User: The target is a DUF4304 domain-containing protein from Anaerococcus.

Target sequence: MKTKEFIKRVEELGFKVNKGITRICIVSEGLTVATISTERVHYINCFCFVDIEWENQDKLFNLIVEYAKTPIEDREEEKKYYLKHRWIKNSINGKGYLNCFIHDDIMRLSSTLQDKSAKTQFTRKEIEEIKKKFDTDLKDFELVEVENENKHTSCI

Starting minibinder sequence: SGYLSRSQARREIANIEQEVNEQWDDEDAVDAIIRILQEALRRFGGDVRRIVRYISKEVKKVVKNRKLRDFVDDFLAAMLRLAA

Predicted starting complex, target first:
Amino acid sequence: MKTKEFIKRVEELGFKVNKGITRICIVSEGLTVATISTERVHYINCFCFVDIEWENQDKLFNLIVEYAKTPIEDREEEKKYYLKHRWIKNSINGKGYLNCFIHDDIMRLSSTLQDKSAKTQFTRKEIEEIKKKFDTDLKDFELVEVENENKHTSCI
Amino acid sequence: SGYLSRSQARREIANIEQEVNEQWDDEDAVDAIIRILQEALRRFGGDVRRIVRYISKEVKKVVKNRKLRDFVDDFLAAMLRLAA
């Protein structure tokens, strides 16, 4: 189970989730009811569930167990990268990021903007596929890690 | 008065827990602090003076990092001011 999916499902049960550096804390009405290690499998703490309805207790317990037994490497979404050309830039916008136009199979340099017609974010697997397809090592490109966009709790 | 309602005490402890969990990467120390915070709530409810005394004492026993202890103590001082 991926971390984003775990958090989403726990929040759908009505709990607050606080993700930290080494632990995910599950909170009900200001009380931490469980913690799960982000570093070690099967490392959980459960505290008193006395104020949780039976149905939600069982559902929460099952989610915690499924997540905690998931290998750490299987919990994270695949990292995505921009491919930034080291010295060639688009003459109109001055940007040097690889754009793959999905319908035309055309590669161009432009901005990082991704939409339904232009792919700018690539996994390592997709980067290897590009290297194979075009018989290139892509050494003139810098890998720039795409920041994760999990900001649903940020300001409201 | 030295007291908060049970819900106020829970919120203040949850804030300490969230800040420790978000800012510190010592897994064993963070785990110990969270357990100590929860035990303090269980034992003392809204009795902030007993909560602060218990947490400060127990954290000092198991957390060797002085900066982390001071970080927790700053929140405990703020909690005492709320209960004044």

Expert: All structures and binding outcomes discussed here come from computation, not measurement.

User: What does E27F do to the starting design?

Expert: It ranks far lower. Glu27, in the binder's second helix, forms salt bridges with target Arg23 and Arg40 and a hydrogen bond to Ser37. Phenylalanine can make none of these, which may be why the mutant cannot be placed reliably on the target.

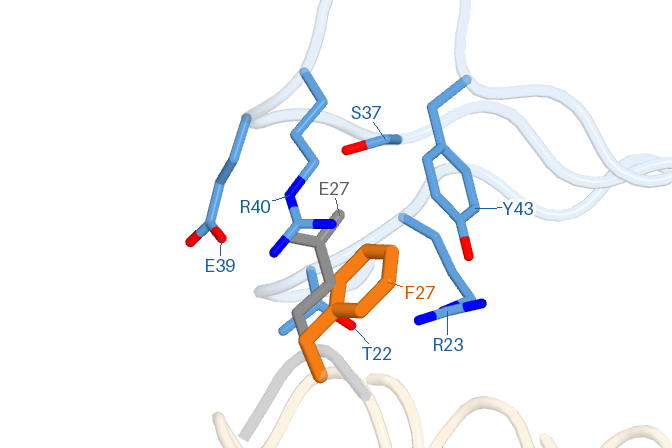
E27F near target Arg23, Ser37 and Arg40, with the old side chain gray, the new one orange and target residues blue. These views use one predicted model apiece and draw its polar contacts as dashes; the text counts only contacts that most of the models share.

User: And E17Y?

Expert: This is expected to hurt badly. Glu17, in the first helix, hydrogen-bonds to target Thr32. Tyrosine leaves the binding mode uncertain, perhaps because its ring cannot reproduce that interaction.

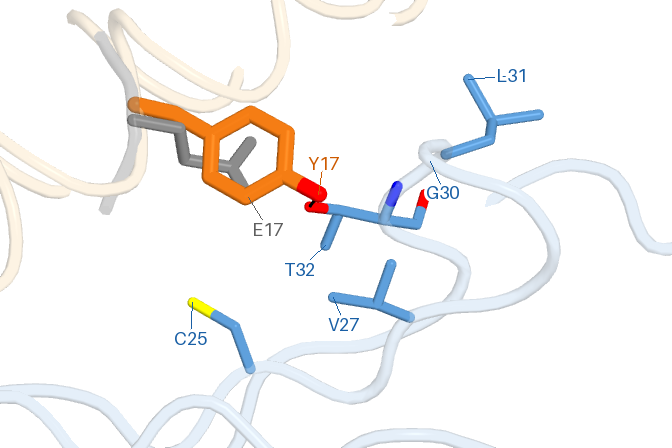
E17Y beside target Gly30, Leu31 and Thr32.

User: How about W24I+E27Y+Q38V?

Expert: The combination ranks lower and has no dependable placement. It replaces Glu27's charge, the loop residue Trp24 that grazes target Ile21, and Gln38, which rests on target Phe47. No one mutation can be blamed, and the starting design remains the baseline.

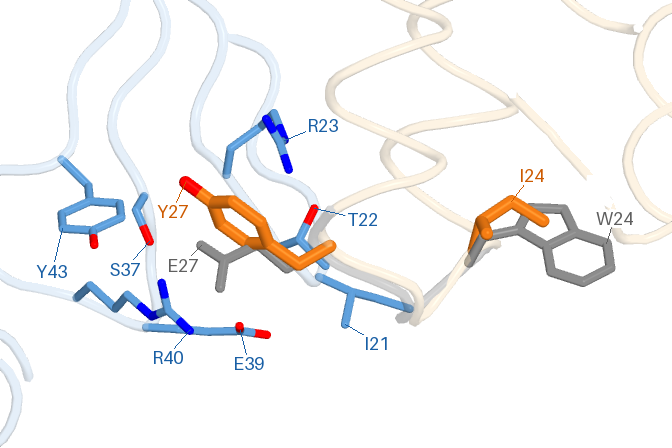
E27Y and W24I with target Ile21, Arg23, Arg40 and Tyr43.

User: What happens with D31G?

Expert: It is computed to be highly favorable and becomes the baseline. Asp31, in the second helix, has a salt bridge to target Arg23 and hydrogen bonds to Tyr43 and Asn45, whereas glycine only brushes Phe47.

The binder shifts, however. Its Arg10 gains a hydrogen bond to the backbone of target Glu29 and a salt bridge to Asp51, and its Ala14 meets target Gly30, while its Asn21 loses backbone hydrogen bonds. Removing the side chain plausibly lets the helices settle into a better fit.

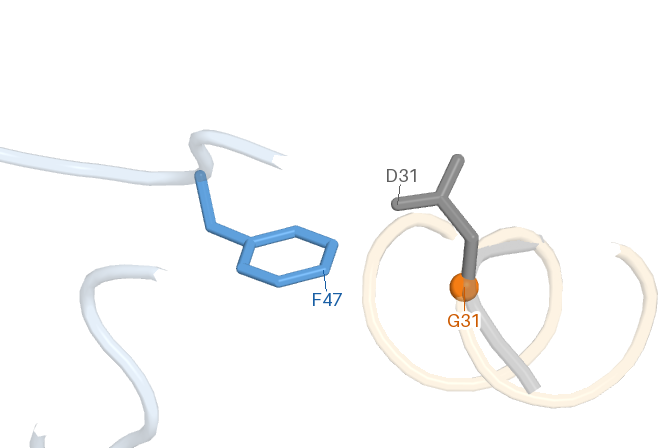
D31G near target Phe47, with the old binder overlaid on the new pose.

User: What about adding A14G+E22Q+I34V?

Expert: That ranks higher, and all three carry forward. In the first helix, Gly14 touches target Gly30 more lightly than alanine does, and Gln22 skims target Lys19 through Ile21. In the second, Val34 keeps isoleucine's contact with target Phe47 but drops Thr32. Binder Asn21 regains a backbone hydrogen bond with target Ile21, and binder Leu41 reaches target Leu31. The credit belongs to the set.

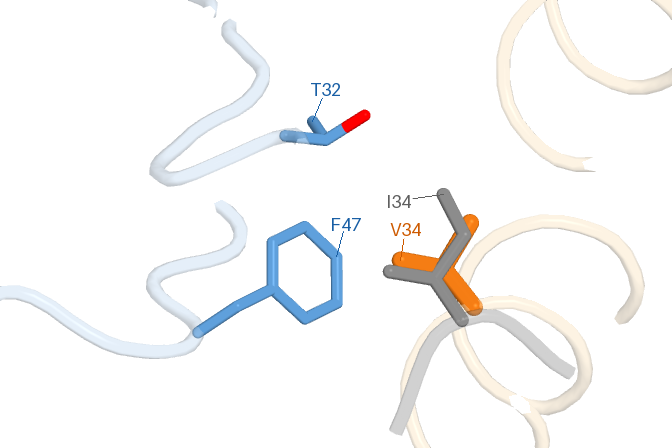
I34V beside target Thr32 and Phe47.

User: Does Y3H matter?

Expert: The ranking is essentially unchanged, so the baseline stays. Neither residue at this loop position makes lasting contact with the target.

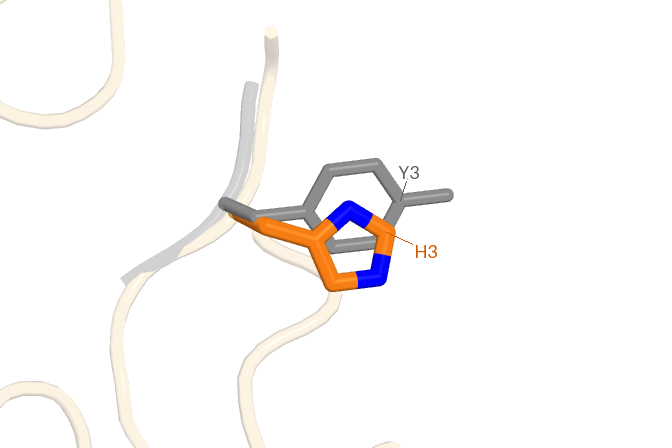
Y3H, with no target residue near enough to show.

User: What does E17H do?

Expert: It is predicted to be severely damaging. Glu17 now hydrogen-bonds to both the backbone and side chain of target Thr32. Histidine keeps the backbone bond and leans on Leu31 and Thr32, but loses the side-chain bond. A carboxylate, with its paired oxygens, seems better suited to gripping this threonine.

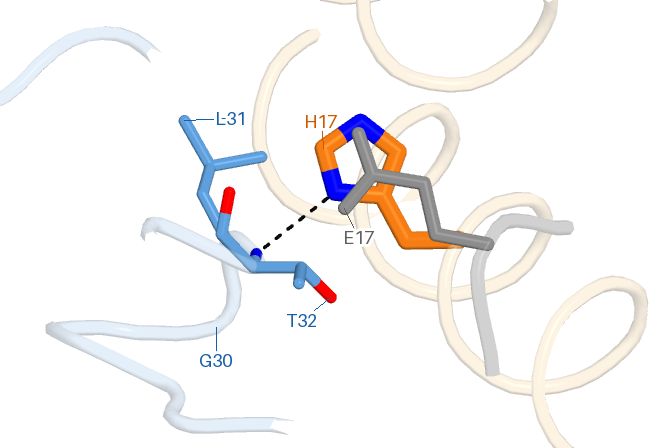
E17H with target Gly30, Leu31 and Thr32.

User: And R10F?

Expert: It is predicted to be tolerated, with no real gain, and is not kept. Arg10, in the first helix, gives up its links to target Glu29 and Asp51. Phenylalanine still covers Leu31 and adds Phe49, so hydrophobic contact may offset the polar losses.

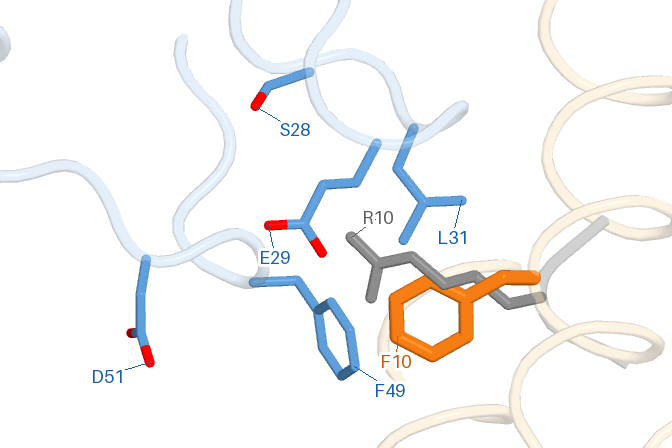
R10F among target Glu29, Leu31, Phe49 and Asp51.

User: How does E17R fare?

Expert: It ranks far below the baseline. A longer, positive side chain replaces the glutamate bonded to target Thr32, and no convincing complex emerges. Arginine is a hydrogen-bond donor, and this site probably wants a well-placed acceptor.

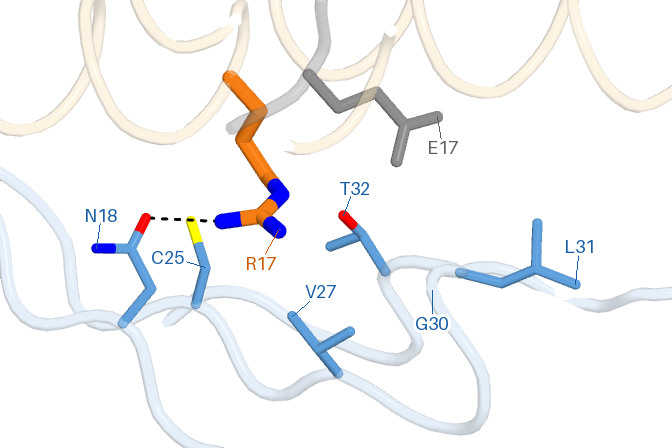
E17R near target Gly30, Leu31 and Thr32.

User: What about E27F on the current baseline?

Expert: Here it is predicted to be advantageous, and it is kept. In this baseline Glu27 already lacks its salt bridges, hydrogen-bonding only to target Ser37. Phenylalanine nestles against target Arg23, Thr35 through Ser37 and Tyr43 through Asn45. Binder Asp25 also gains a backbone hydrogen bond to target Thr22, and binder Asp28 meets target Tyr43.

The contrast with the first step suggests that context decides. The charge now costs less to lose, and Gly31, one helical turn away, may leave room for the ring.

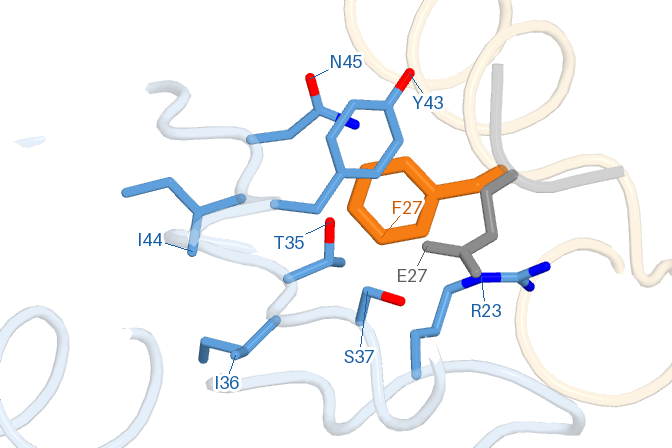
E27F surrounded by target Arg23, Thr35, Ser37, Tyr43 and Asn45.

User: What does V34I+F75N+L80K bring?

Expert: The result is computed to be neutral, so it is set aside. Ile34 restores contact with target Thr32 alongside Phe47, while positions 75 and 80, in the fourth helix, have no persistent target contact before or after.

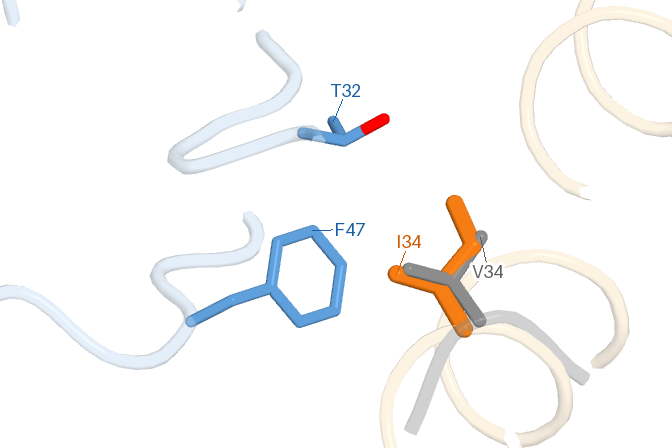
V34I next to target Thr32 and Phe47.

User: And W24F?

Expert: It ranks level with the baseline and is not adopted. This loop residue hydrogen-bonds to target Arg23 through its backbone, which works with either ring.

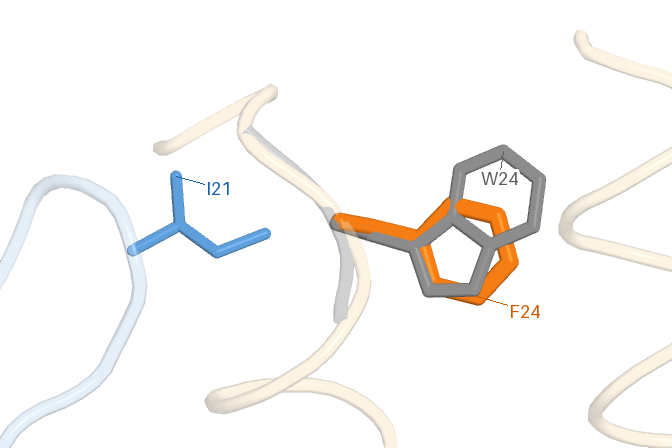
W24F near target Ile21.

User: How about Q8E+Q18E+N21S?

Expert: These first-helix mutations are predicted to be tolerated, leaving the baseline in place. Position 8 stays out of contact, and Glu18 just reaches target Asn18. Ser21 loses asparagine's contact with target Cys25 but preserves the backbone hydrogen bonds to Ile21 and Arg23.

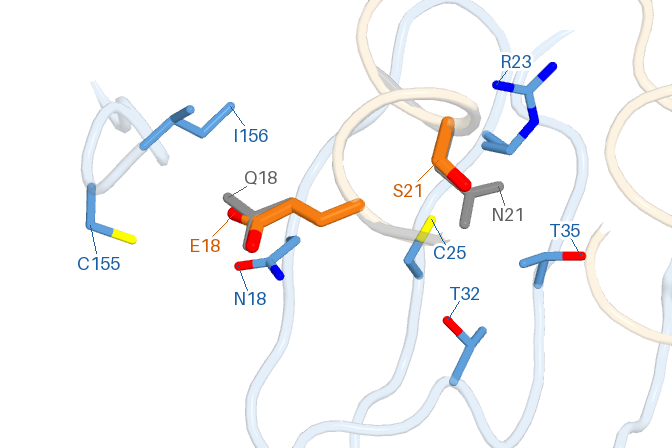
N21S and Q18E with target Asn18, Arg23 and Cys25.

User: What happens with R10Q+V30A+R35A?

Expert: The ranking hardly moves, and the baseline holds. Gln10 keeps arginine's contacts with target Glu29 and Leu31. In the second helix, Ala30 mostly withdraws from target Arg23, and Ala35 loses the hydrogen bond to Asn45 but still touches Phe47. New hydrogen bonds from binder Val20 and Asn21 to target Arg23 may compensate.

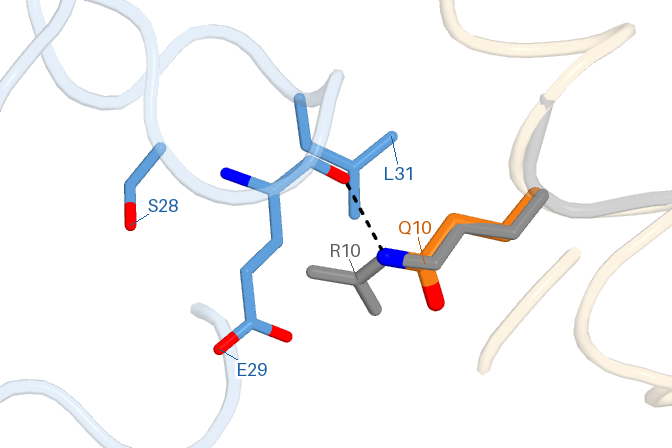
R10Q beside target Ser28, Glu29 and Leu31.

User: And N21L+W24Y+D25E?

Expert: This set is computed to be unfavorable. Leu21 presses against target Arg23, Cys25 and Thr32 but loses the backbone pairing with Ile21. Tyr24 keeps its backbone bond to target Arg23, while Glu25 switches its own from Thr22 to Arg23. Binder Val30 also leaves target Arg23. Disturbed backbone bonding around the loop is a possible cause, though no mutation is isolated.

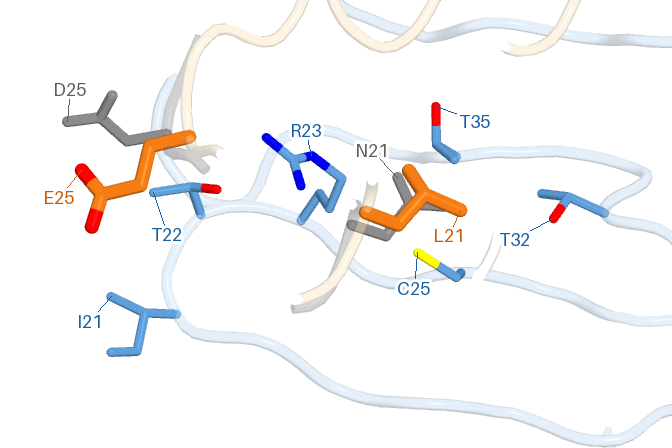
N21L and D25E with target Ile21, Thr22, Arg23 and Cys25.

User: What does Q23R do?

Expert: It is expected neither to help nor to hurt, and is not kept. At the end of the binder's first helix, glutamine and arginine alike only graze target Ile21.

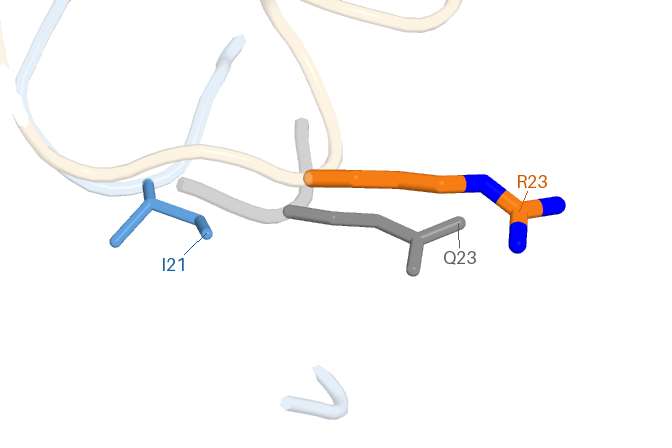
Q23R near target Ile21.

User: How does E17F+F27E+R35Y fare?

Expert: It ranks much lower. Phe17 touches target Cys25 but loses the hydrogen bonds to Thr32. Glu27 gives up the ring's broad contact and lies close to target Glu39, where like charges can repel. Tyr35 loses hold of target Asn45 and Phe47. The first two losses echo earlier steps, but their shares cannot be separated.

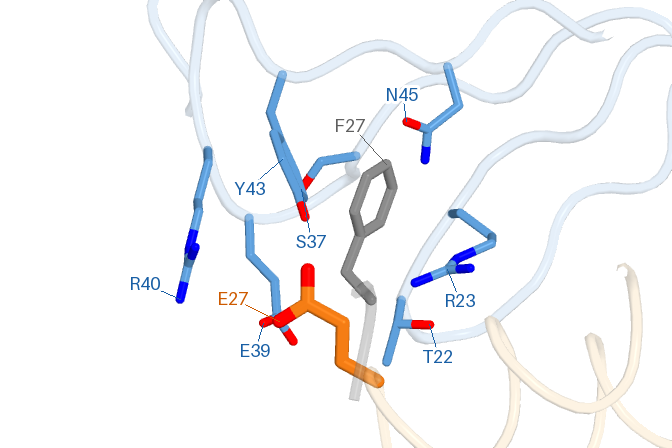
F27E among target Thr22, Arg23, Glu39 and Tyr43.

User: Which design is best overall, and what does this target want?

Expert: The best is the baseline from step ten, carrying A14G+E22Q+E27F+D31G+I34V. It ranks far higher than the start, and its interface is confidently predicted.

Final sequence: SGYLSRSQARREIGNIEQEVNQQWDDFDAVGAIVRILQEALRRFGGDVRRIVRYISKEVKKVVKNRKLRDFVDDFLAAMLRLAA

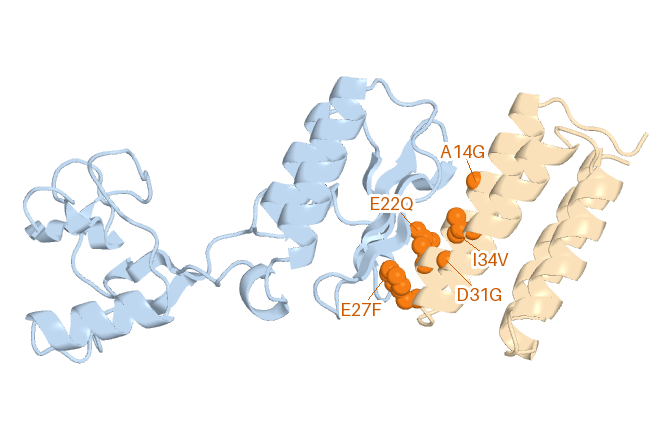
The final complex, with the target pale blue, the binder pale orange and the changed side chains as orange spheres.

The predictions favor glutamate at binder position 17, hydrogen-bonded to target Thr32, and glycine at 31, apparently for a closer fit. In that shifted pose, they favor phenylalanine at 27, against the target strands bearing Arg23, Ser37 and Tyr43.

Backbone hydrogen bonds from binder positions 21, 24 and 25 hold the target's Ile21 to Arg23 stretch, with asparagine or serine acceptable at 21. Valine or isoleucine at 34 covers target Phe47, and binder Leu41 covers target Leu31. Position 10 also contacts Leu31 but accepts varied side chains.

The predictions argue against rings or arginine at 17, against a ring at 27 while Asp31 and the starting pose remain, and against changing 21, 24 and 25 together to larger or more hydrophobic side chains of the kind tried here.